# Editing a minibinder against Hdd11-like

The target is the putative defense protein Hdd11-like from Samia ricini.

Target sequence: YPTGAPPSACFDMIPGHAADVQTVPAPYTITTAVSSVKAGHSIDVVISGKTPEDKMAGILLEARQGDKIVGTWTVSPDDTFSQPLNCGEPNNAVTHKMHAKELDRQTVSYPWTAPKDLEGDVVFKVTIVKSYAVFWVGIESAPVKVLSH

Starting binder: MDFDRILAGMSREQKKAMIEEIIAFLMNRVREKERSGALSPIQAQKALRYLQDLYQILQEMGPSKAIAEQLSEVYDFLFN

In silico complex, binder last:
Amino acid sequence: YPTGAPPSACFDMIPGHAADVQTVPAPYTITTAVSSVKAGHSIDVVISGKTPEDKMAGILLEARQGDKIVGTWTVSPDDTFSQPLNCGEPNNAVTHKMHAKELDRQTVSYPWTAPKDLEGDVVFKVTIVKSYAVFWVGIESAPVKVLSH
Amino acid sequence: MDFDRILAGMSREQKKAMIEEIIAFLMNRVREKERSGALSPIQAQKALRYLQDLYQILQEMGPSKAIAEQLSEVYDFLFN
């Protein structure tokens, strides 16, 4: 949606756009500086376009263990590009706000907090909309190991 | 098509009226493409829903550069 991803997109991560998803490799990466985090602690998740022309107009960002959407994200209320989304639990996803095109971002970073009761591998997944007709679904990070509390 | 540029210099009321006409025009283009088979029923539903959401945002928040730019992108999709 223009104002951010709806809760109905939480599972399939597909934008409600009439065009087909891009099948060429995405010009974006989703990374973390570390490969592990203690349960209950936070890490920064960075999404970046490969060139200055690879800006993001829209996003849907989640952390998953298998098919389960896990953890919580911190997004400043003053953020002009992003807002948290509730995908069945409070603040377990990040989406965009409606904005003028000059506010599209090449790089964004969000703190993610691992659940206190989680253990094992988590993968970050992001859907990125470059323009109405150009988008990639479910781009994945390398796994991050959540260490028991 | 750059609707933000076309709307430049118009009053708030003129911008709102023009954006409403642009949305109606684009909805008709979606229906034409569905009838011709250039868009599937599901694609047409997605495009109409997106335009309906922009109409609702226009009513709630008024005209904006963001709405005009998103309409330009939908136009480019429907005419390319």

Every structure and binding outcome here comes from computation, and none from measurement.

## The face of helices 3 and 4

Would the binder edits Tyr50 to Phe, Gln52 to Asn, Asp53 to Trp and Ala66 to Tyr strengthen binding? Tyr50 touches target Pro2, His17 and Tyr132, Asp53 meets target Pro2, and Ala66 rests on target Met98 and His99. Gln52 has no steady contact.

Yes, predicted binding strengthens, and this mutant becomes the parent sequence. Trp53 spans target Tyr1 and Pro2, Phe50 releases that proline, Tyr66 keeps alanine's partners, and binder Met61 reaches target Met98. The added rings may bury more surface, though no edit is isolated.

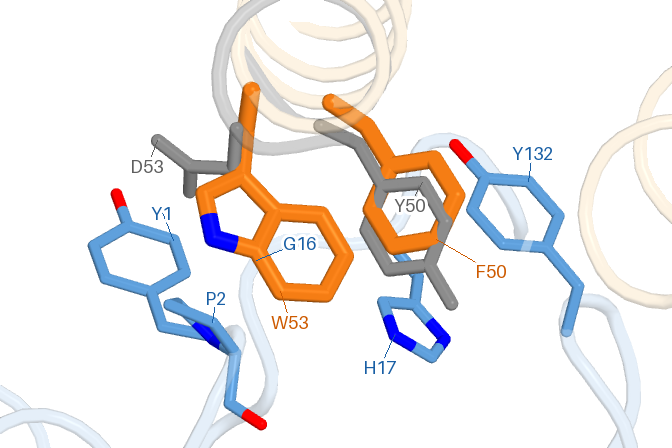
Tyr50 to Phe and Asp53 to Trp, old side chains gray and new orange, beside target Tyr1, Pro2, His17 and Tyr132 in blue. Throughout, dashed lines are the polar contacts of just the one model drawn; the discussion ignores those that don't recur across predictions.

Binder Lys46 lies along target Gly16, His17 and Ala18, while Glu73 forms a salt bridge with target Lys101 and hydrogen-bonds to target Tyr132's backbone. Would Lys46 to Leu and Glu73 to Ser make the complex more or less stable?

Much less stable, by prediction, with no reliable binding arrangement. Serine is probably too short to replace glutamate's bonds, and it lacks the charge.

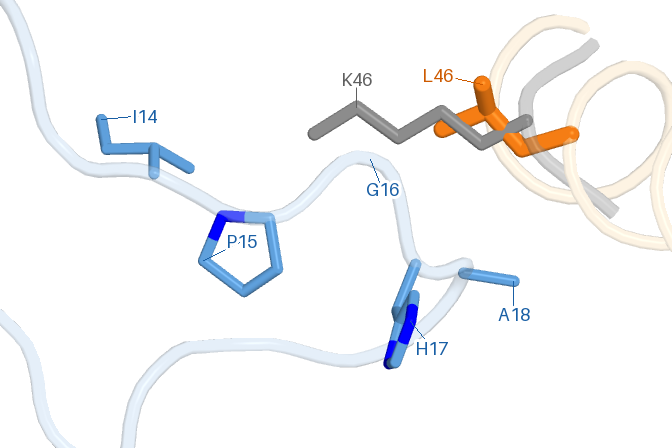
Lys46 to Leu beside target Gly16, His17 and Ala18.

Which way does binding move with Glu73 to Asn and Phe77 to Leu? Near that same salt bridge, binder Phe77 covers target Ala18, Ala19, Tyr132 and Ala133.

Predicted binding falls sharply, and the binder's placement becomes uncertain. Losing both a charge and a broad ring plausibly unseats helix 4.

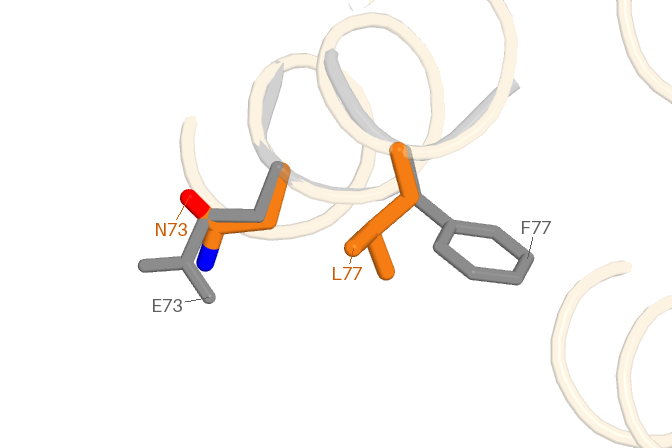
Glu73 to Asn and Phe77 to Leu, with the old binder overlaid on the new pose.

## Around the target's N-terminus

Would Trp53 to Met and Glu69 to Thr tighten binding? Binder Trp53 covers target Tyr1 and Pro2, and Glu69 hydrogen-bonds to target Lys101's backbone.

No, modelled binding weakens greatly. Both replacements still touch those partners, but the hydrogen bond disappears. That loss, methionine's narrower surface, or both could be responsible.

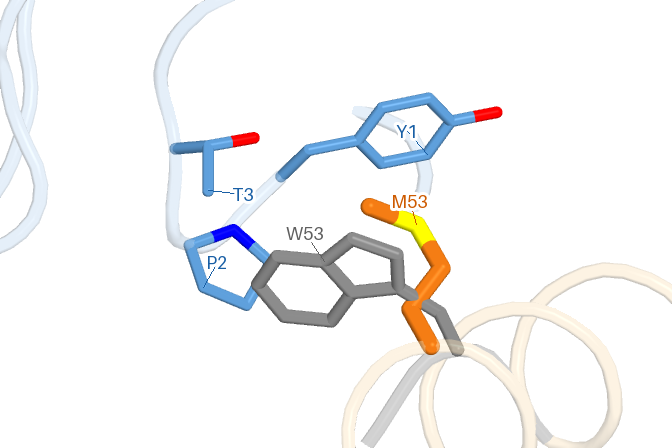
Trp53 to Met beside target Tyr1, Pro2 and Thr3.

Is the complex more or less stable with Gln14 to Glu and Trp53 to Asp? Of these binder residues, only Trp53 steadily touches the target.

It is predicted to be far less stable. Asp53 keeps target Pro2 but loses Tyr1. Since Glu14 makes no steady contact either, the missing ring is the likelier cause.

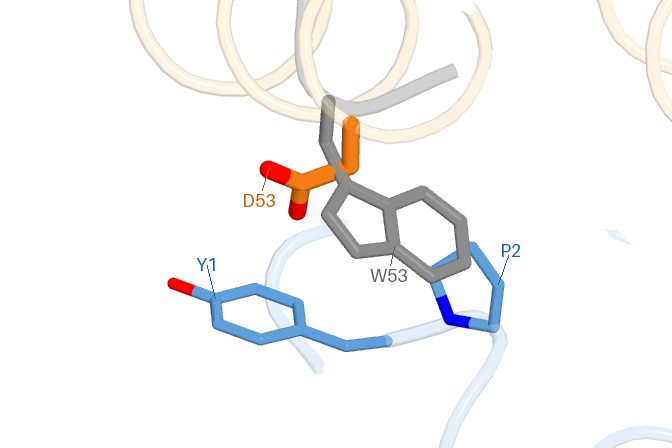
Trp53 to Asp beside target Tyr1 and Pro2.

Binder Phe50 sits against target His17 and Tyr132, a helical turn from where Trp53 meets the target's N-terminus. Where do Phe50 to Asn and Trp53 to Met take binding?

Steeply downward in the prediction, leaving no dependable pose. Removing both rings probably strips too much nonpolar surface from helix 3.

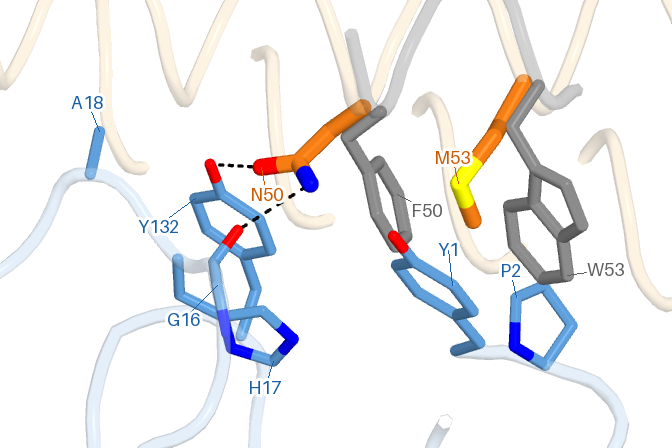
Phe50 to Asn and Trp53 to Met near target Tyr1, Pro2, His17 and Tyr132.

## Helix 3 and the target's His17 loop

Would Gln43 to Tyr, Phe50 to Leu, Ile57 to Ala and Met61 to Glu improve binding? Binder Gln43 hydrogen-bonds to target Ala18's backbone. Phe50 touches target His17 and Tyr132, Ile57 target Pro2, and Met61 target Met98.

No, expected binding is far weaker, and the docking is uncertain. Lost hydrogen bonding and reduced hydrophobic packing could both contribute.

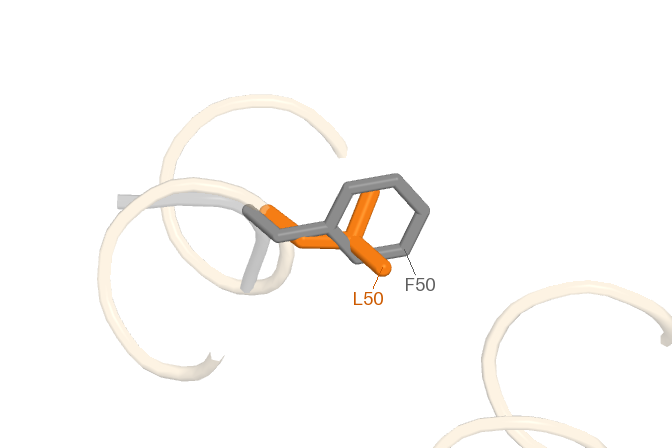
Phe50 to Leu, with the old binder overlaid on the new pose.

How does the complex's stability respond to Lys46 to Glu, Arg49 to Glu, Trp53 to Glu and Tyr66 to Ala? Binder Lys46 lines the target's His17 loop, Trp53 its N-terminus, and Tyr66 its Met98 and His99. Arg49 has no steady partner.

Computed stability drops steeply. Glu46 retains only target Gly16, Glu49 grazes target Tyr1, and Glu53 trades that tyrosine for a hydrogen bond to target Thr3. The new bond apparently cannot offset two lost rings and a cluster of negative charges.

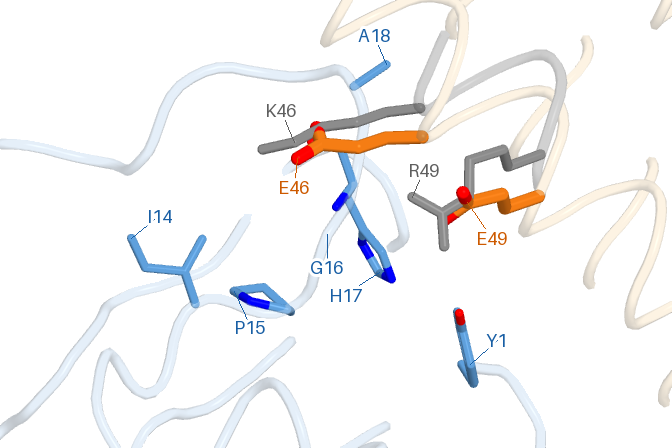
Lys46 to Glu and Arg49 to Glu near target Tyr1, Gly16 and His17.

In which direction do Gln43 to Tyr and Ala47 to Met shift binding? Binder Gln43 bonds to target Ala18, while Ala47 just brushes target Ala18 and Tyr132.

Strongly downward, according to the prediction, with no trustworthy pose. The bulkier side chains may crowd the target's loop.

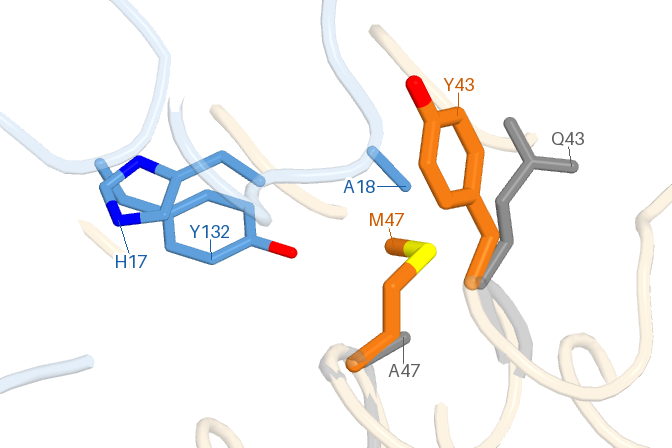
Gln43 to Tyr and Ala47 to Met near target His17, Ala18 and Tyr132, with the old binder overlaid on the new pose.

## The middle of helix 3

Would binding strengthen with Phe50 to Tyr, Trp53 to Asp, Met61 to Gln and Tyr75 to Trp? The first two binder residues cover target Tyr1, Pro2, His17 and Tyr132, Met61 meets target Met98, and Tyr75 lacks steady contact.

No, it is predicted to weaken greatly. Tyr50 regains target Pro2, but Asp53 loses target Tyr1 and Gln61 only skims target Met98. Losing tryptophan is again a plausible cause.

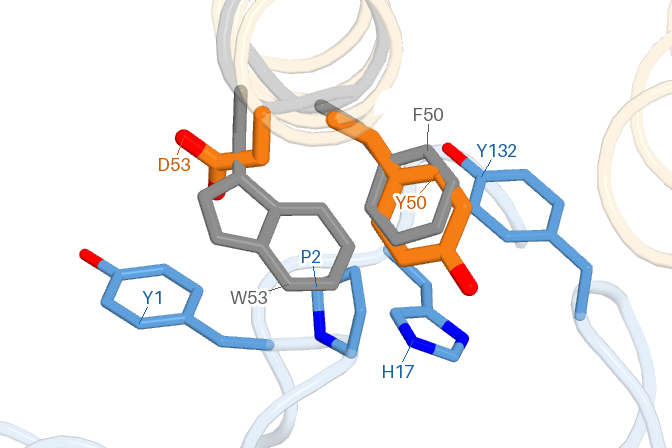
Phe50 to Tyr and Trp53 to Asp beside target Tyr1, Pro2, His17 and Tyr132.

Would Met18 to Phe, Glu34 to Ala, Lys46 to Arg and Trp53 to Asp stabilize or destabilize the complex? Binder Met18 and Glu34 lack steady target contacts, while Lys46 and Trp53 touch the target's His17 loop and N-terminus.

The modelled complex is far less stable. Its geometry is too uncertain to explain why, though keeping a positive charge at binder position 46 is evidently not enough.

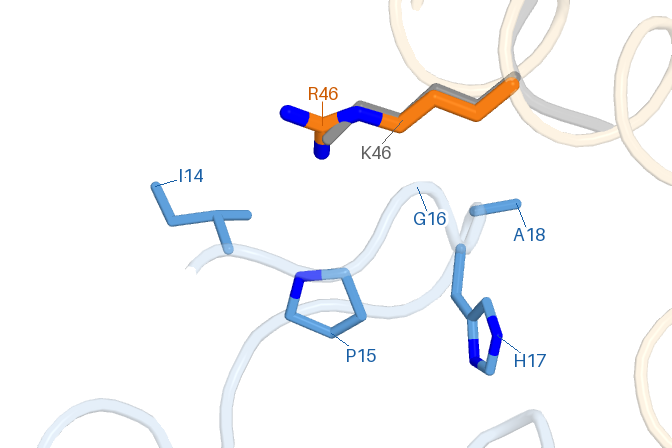
Lys46 to Arg beside target Gly16, His17 and Ala18.

Does binding rise or fall with Arg12 to Glu, Gln43 to Arg, Phe50 to Tyr and Trp53 to Asp? Binder Arg12 has no steady partner, Gln43 bonds to target Ala18, and the rings cover target Tyr1, Pro2, His17 and Tyr132.

Predicted binding falls a long way. Arg43 keeps the backbone bond and adds a salt bridge to target Asp20, but Asp53 loses target Tyr1. The extra charge pair seemingly cannot replace aromatic packing.

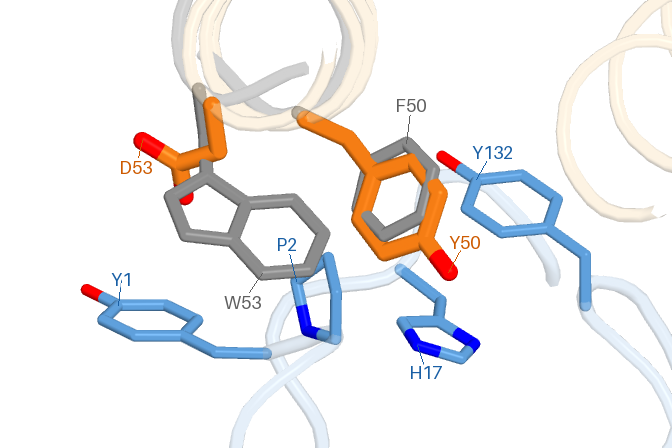
Phe50 to Tyr and Trp53 to Asp facing target Tyr1, Pro2, His17 and Tyr132.

Would Phe50 to Tyr and Trp53 to Asp, at those same contacts, strengthen binding alongside Arg12 to Pro and Met18 to Phe? Neither binder Arg12 nor Met18 steadily touches the target.

No, this mutant's computed binding is much weaker. Tyr50 reaches target Tyr1 as Asp53 loses it, suggesting that merely touching that residue is insufficient. Proline may also disturb helix 2.

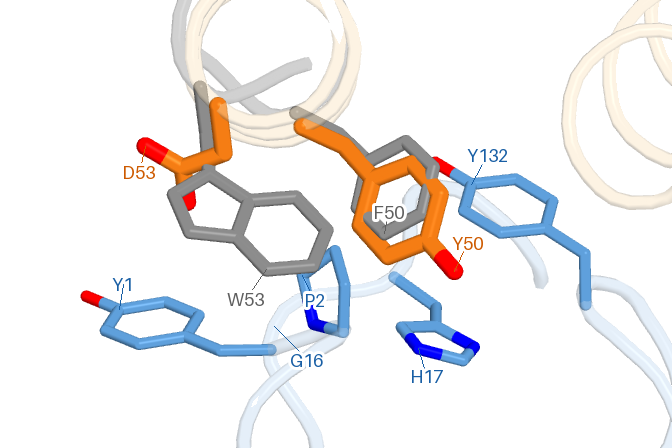
Phe50 to Tyr and Trp53 to Asp near target Tyr1, Pro2, Gly16, His17 and Tyr132.

## Near target Ala18, Lys101 and Met98

Binder Ile42 has no steady target contact, and Ala47 lightly touches target Ala18 and Tyr132. Would Ile42 to Asn and Ala47 to Gly leave the complex more or less stable?

More stable, by prediction, so both edits enter the parent sequence. Contacts at the edited positions are unchanged, but binder Gln43 gains a hydrogen bond to target Asp20, while Lys46 releases target Ala18. Glycine may allow a closer fit, or asparagine may better suit an exposed site.

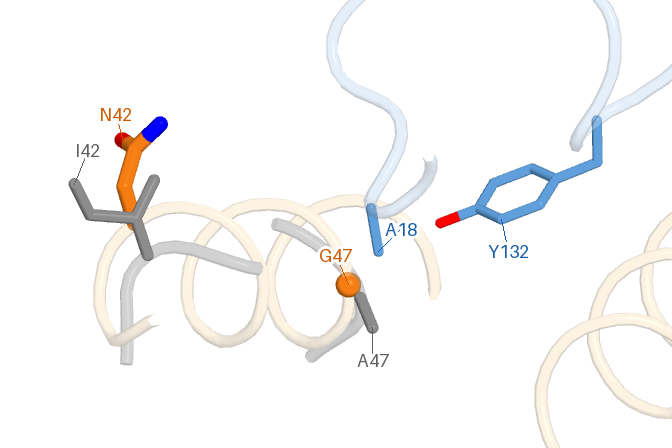
Ile42 to Asn and Ala47 to Gly with target Ala18 and Tyr132.

Which way do Trp53 to Val and Glu69 to Ser move binding? Binder Trp53 still covers target Tyr1 and Pro2, and Glu69 bonds to target Lys101's backbone.

Expected binding deteriorates sharply. Val53 keeps both partners, but Ser69 loses steady contact and binder Lys65 loses its salt bridge to target Glu102. The shorter side chains probably loosen both patches.

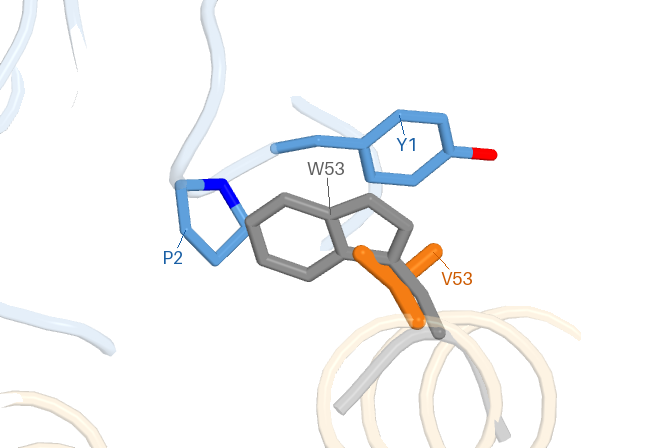
Trp53 to Val beside target Tyr1 and Pro2.

Would Leu39 to Phe and Met61 to Gln strengthen binding? Leu39, in a binder loop, grazes target Ala18, and Met61 rests on target Met98.

Yes, predicted binding improves, and both edits are kept. Phe39 settles against target Ala18, while binder Gln43 keeps only its backbone hydrogen bond. Gln61 largely withdraws from target Met98, which binder Trp53 now reaches. The new ring contacts may explain the gain, though neither edit is tested alone.

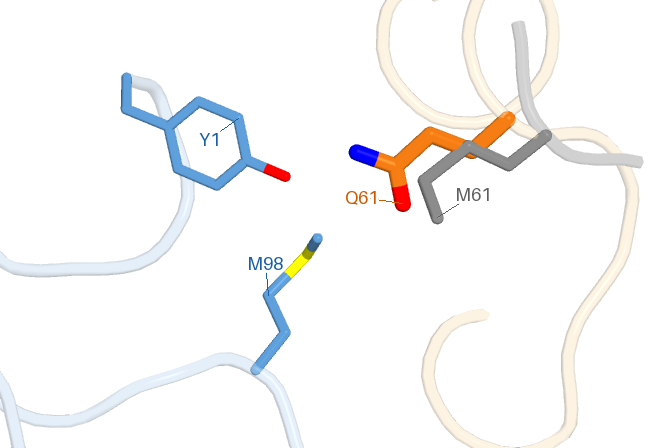
Met61 to Gln beside target Tyr1 and Met98.

## The whole interface

This last mutant is the best overall, predicted to bind far better than the starting design: MDFDRILAGMSREQKKAMIEEIIAFLMNRVREKERSGAFSPNQAQKGLRFLNWLYQILQEQGPSKYIAEQLSEVYDFLFN

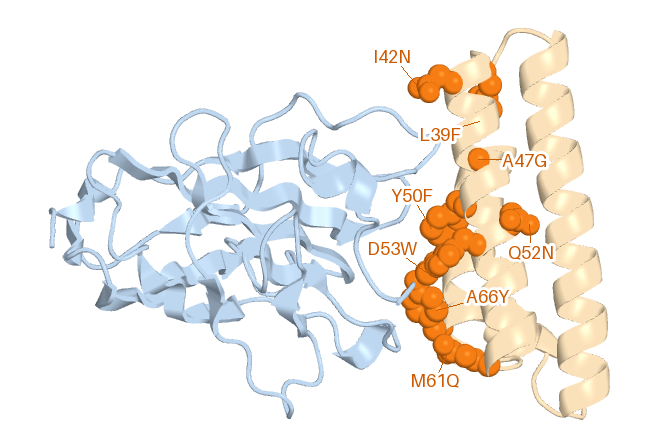
The final complex, target pale blue and binder pale orange, with side chains that differ from the start as orange spheres.

The predictions favor an aromatic binder face: Phe39 on target Ala18, Phe50 on target His17 and Tyr132, Trp53 on target Pro2 and Met98, Tyr66 on target Met98 and His99, and Phe77 across target Ala18 and Tyr132. Trp53 has the most support, since every mutant replacing it fares much worse, although each carries other edits too.

They also favor polar side chains long enough to reach their partners: binder Gln43 and Glu69 for the target's backbone, Glu73 for target Lys101, and Lys65 for target Glu102. Binder Lys46 stays along the target's His17 loop, and position 47 appears to suit a small residue. The predictions argue against adding bulk there, shortening the glutamates at 69 and 73, or trading the central rings for smaller or acidic side chains.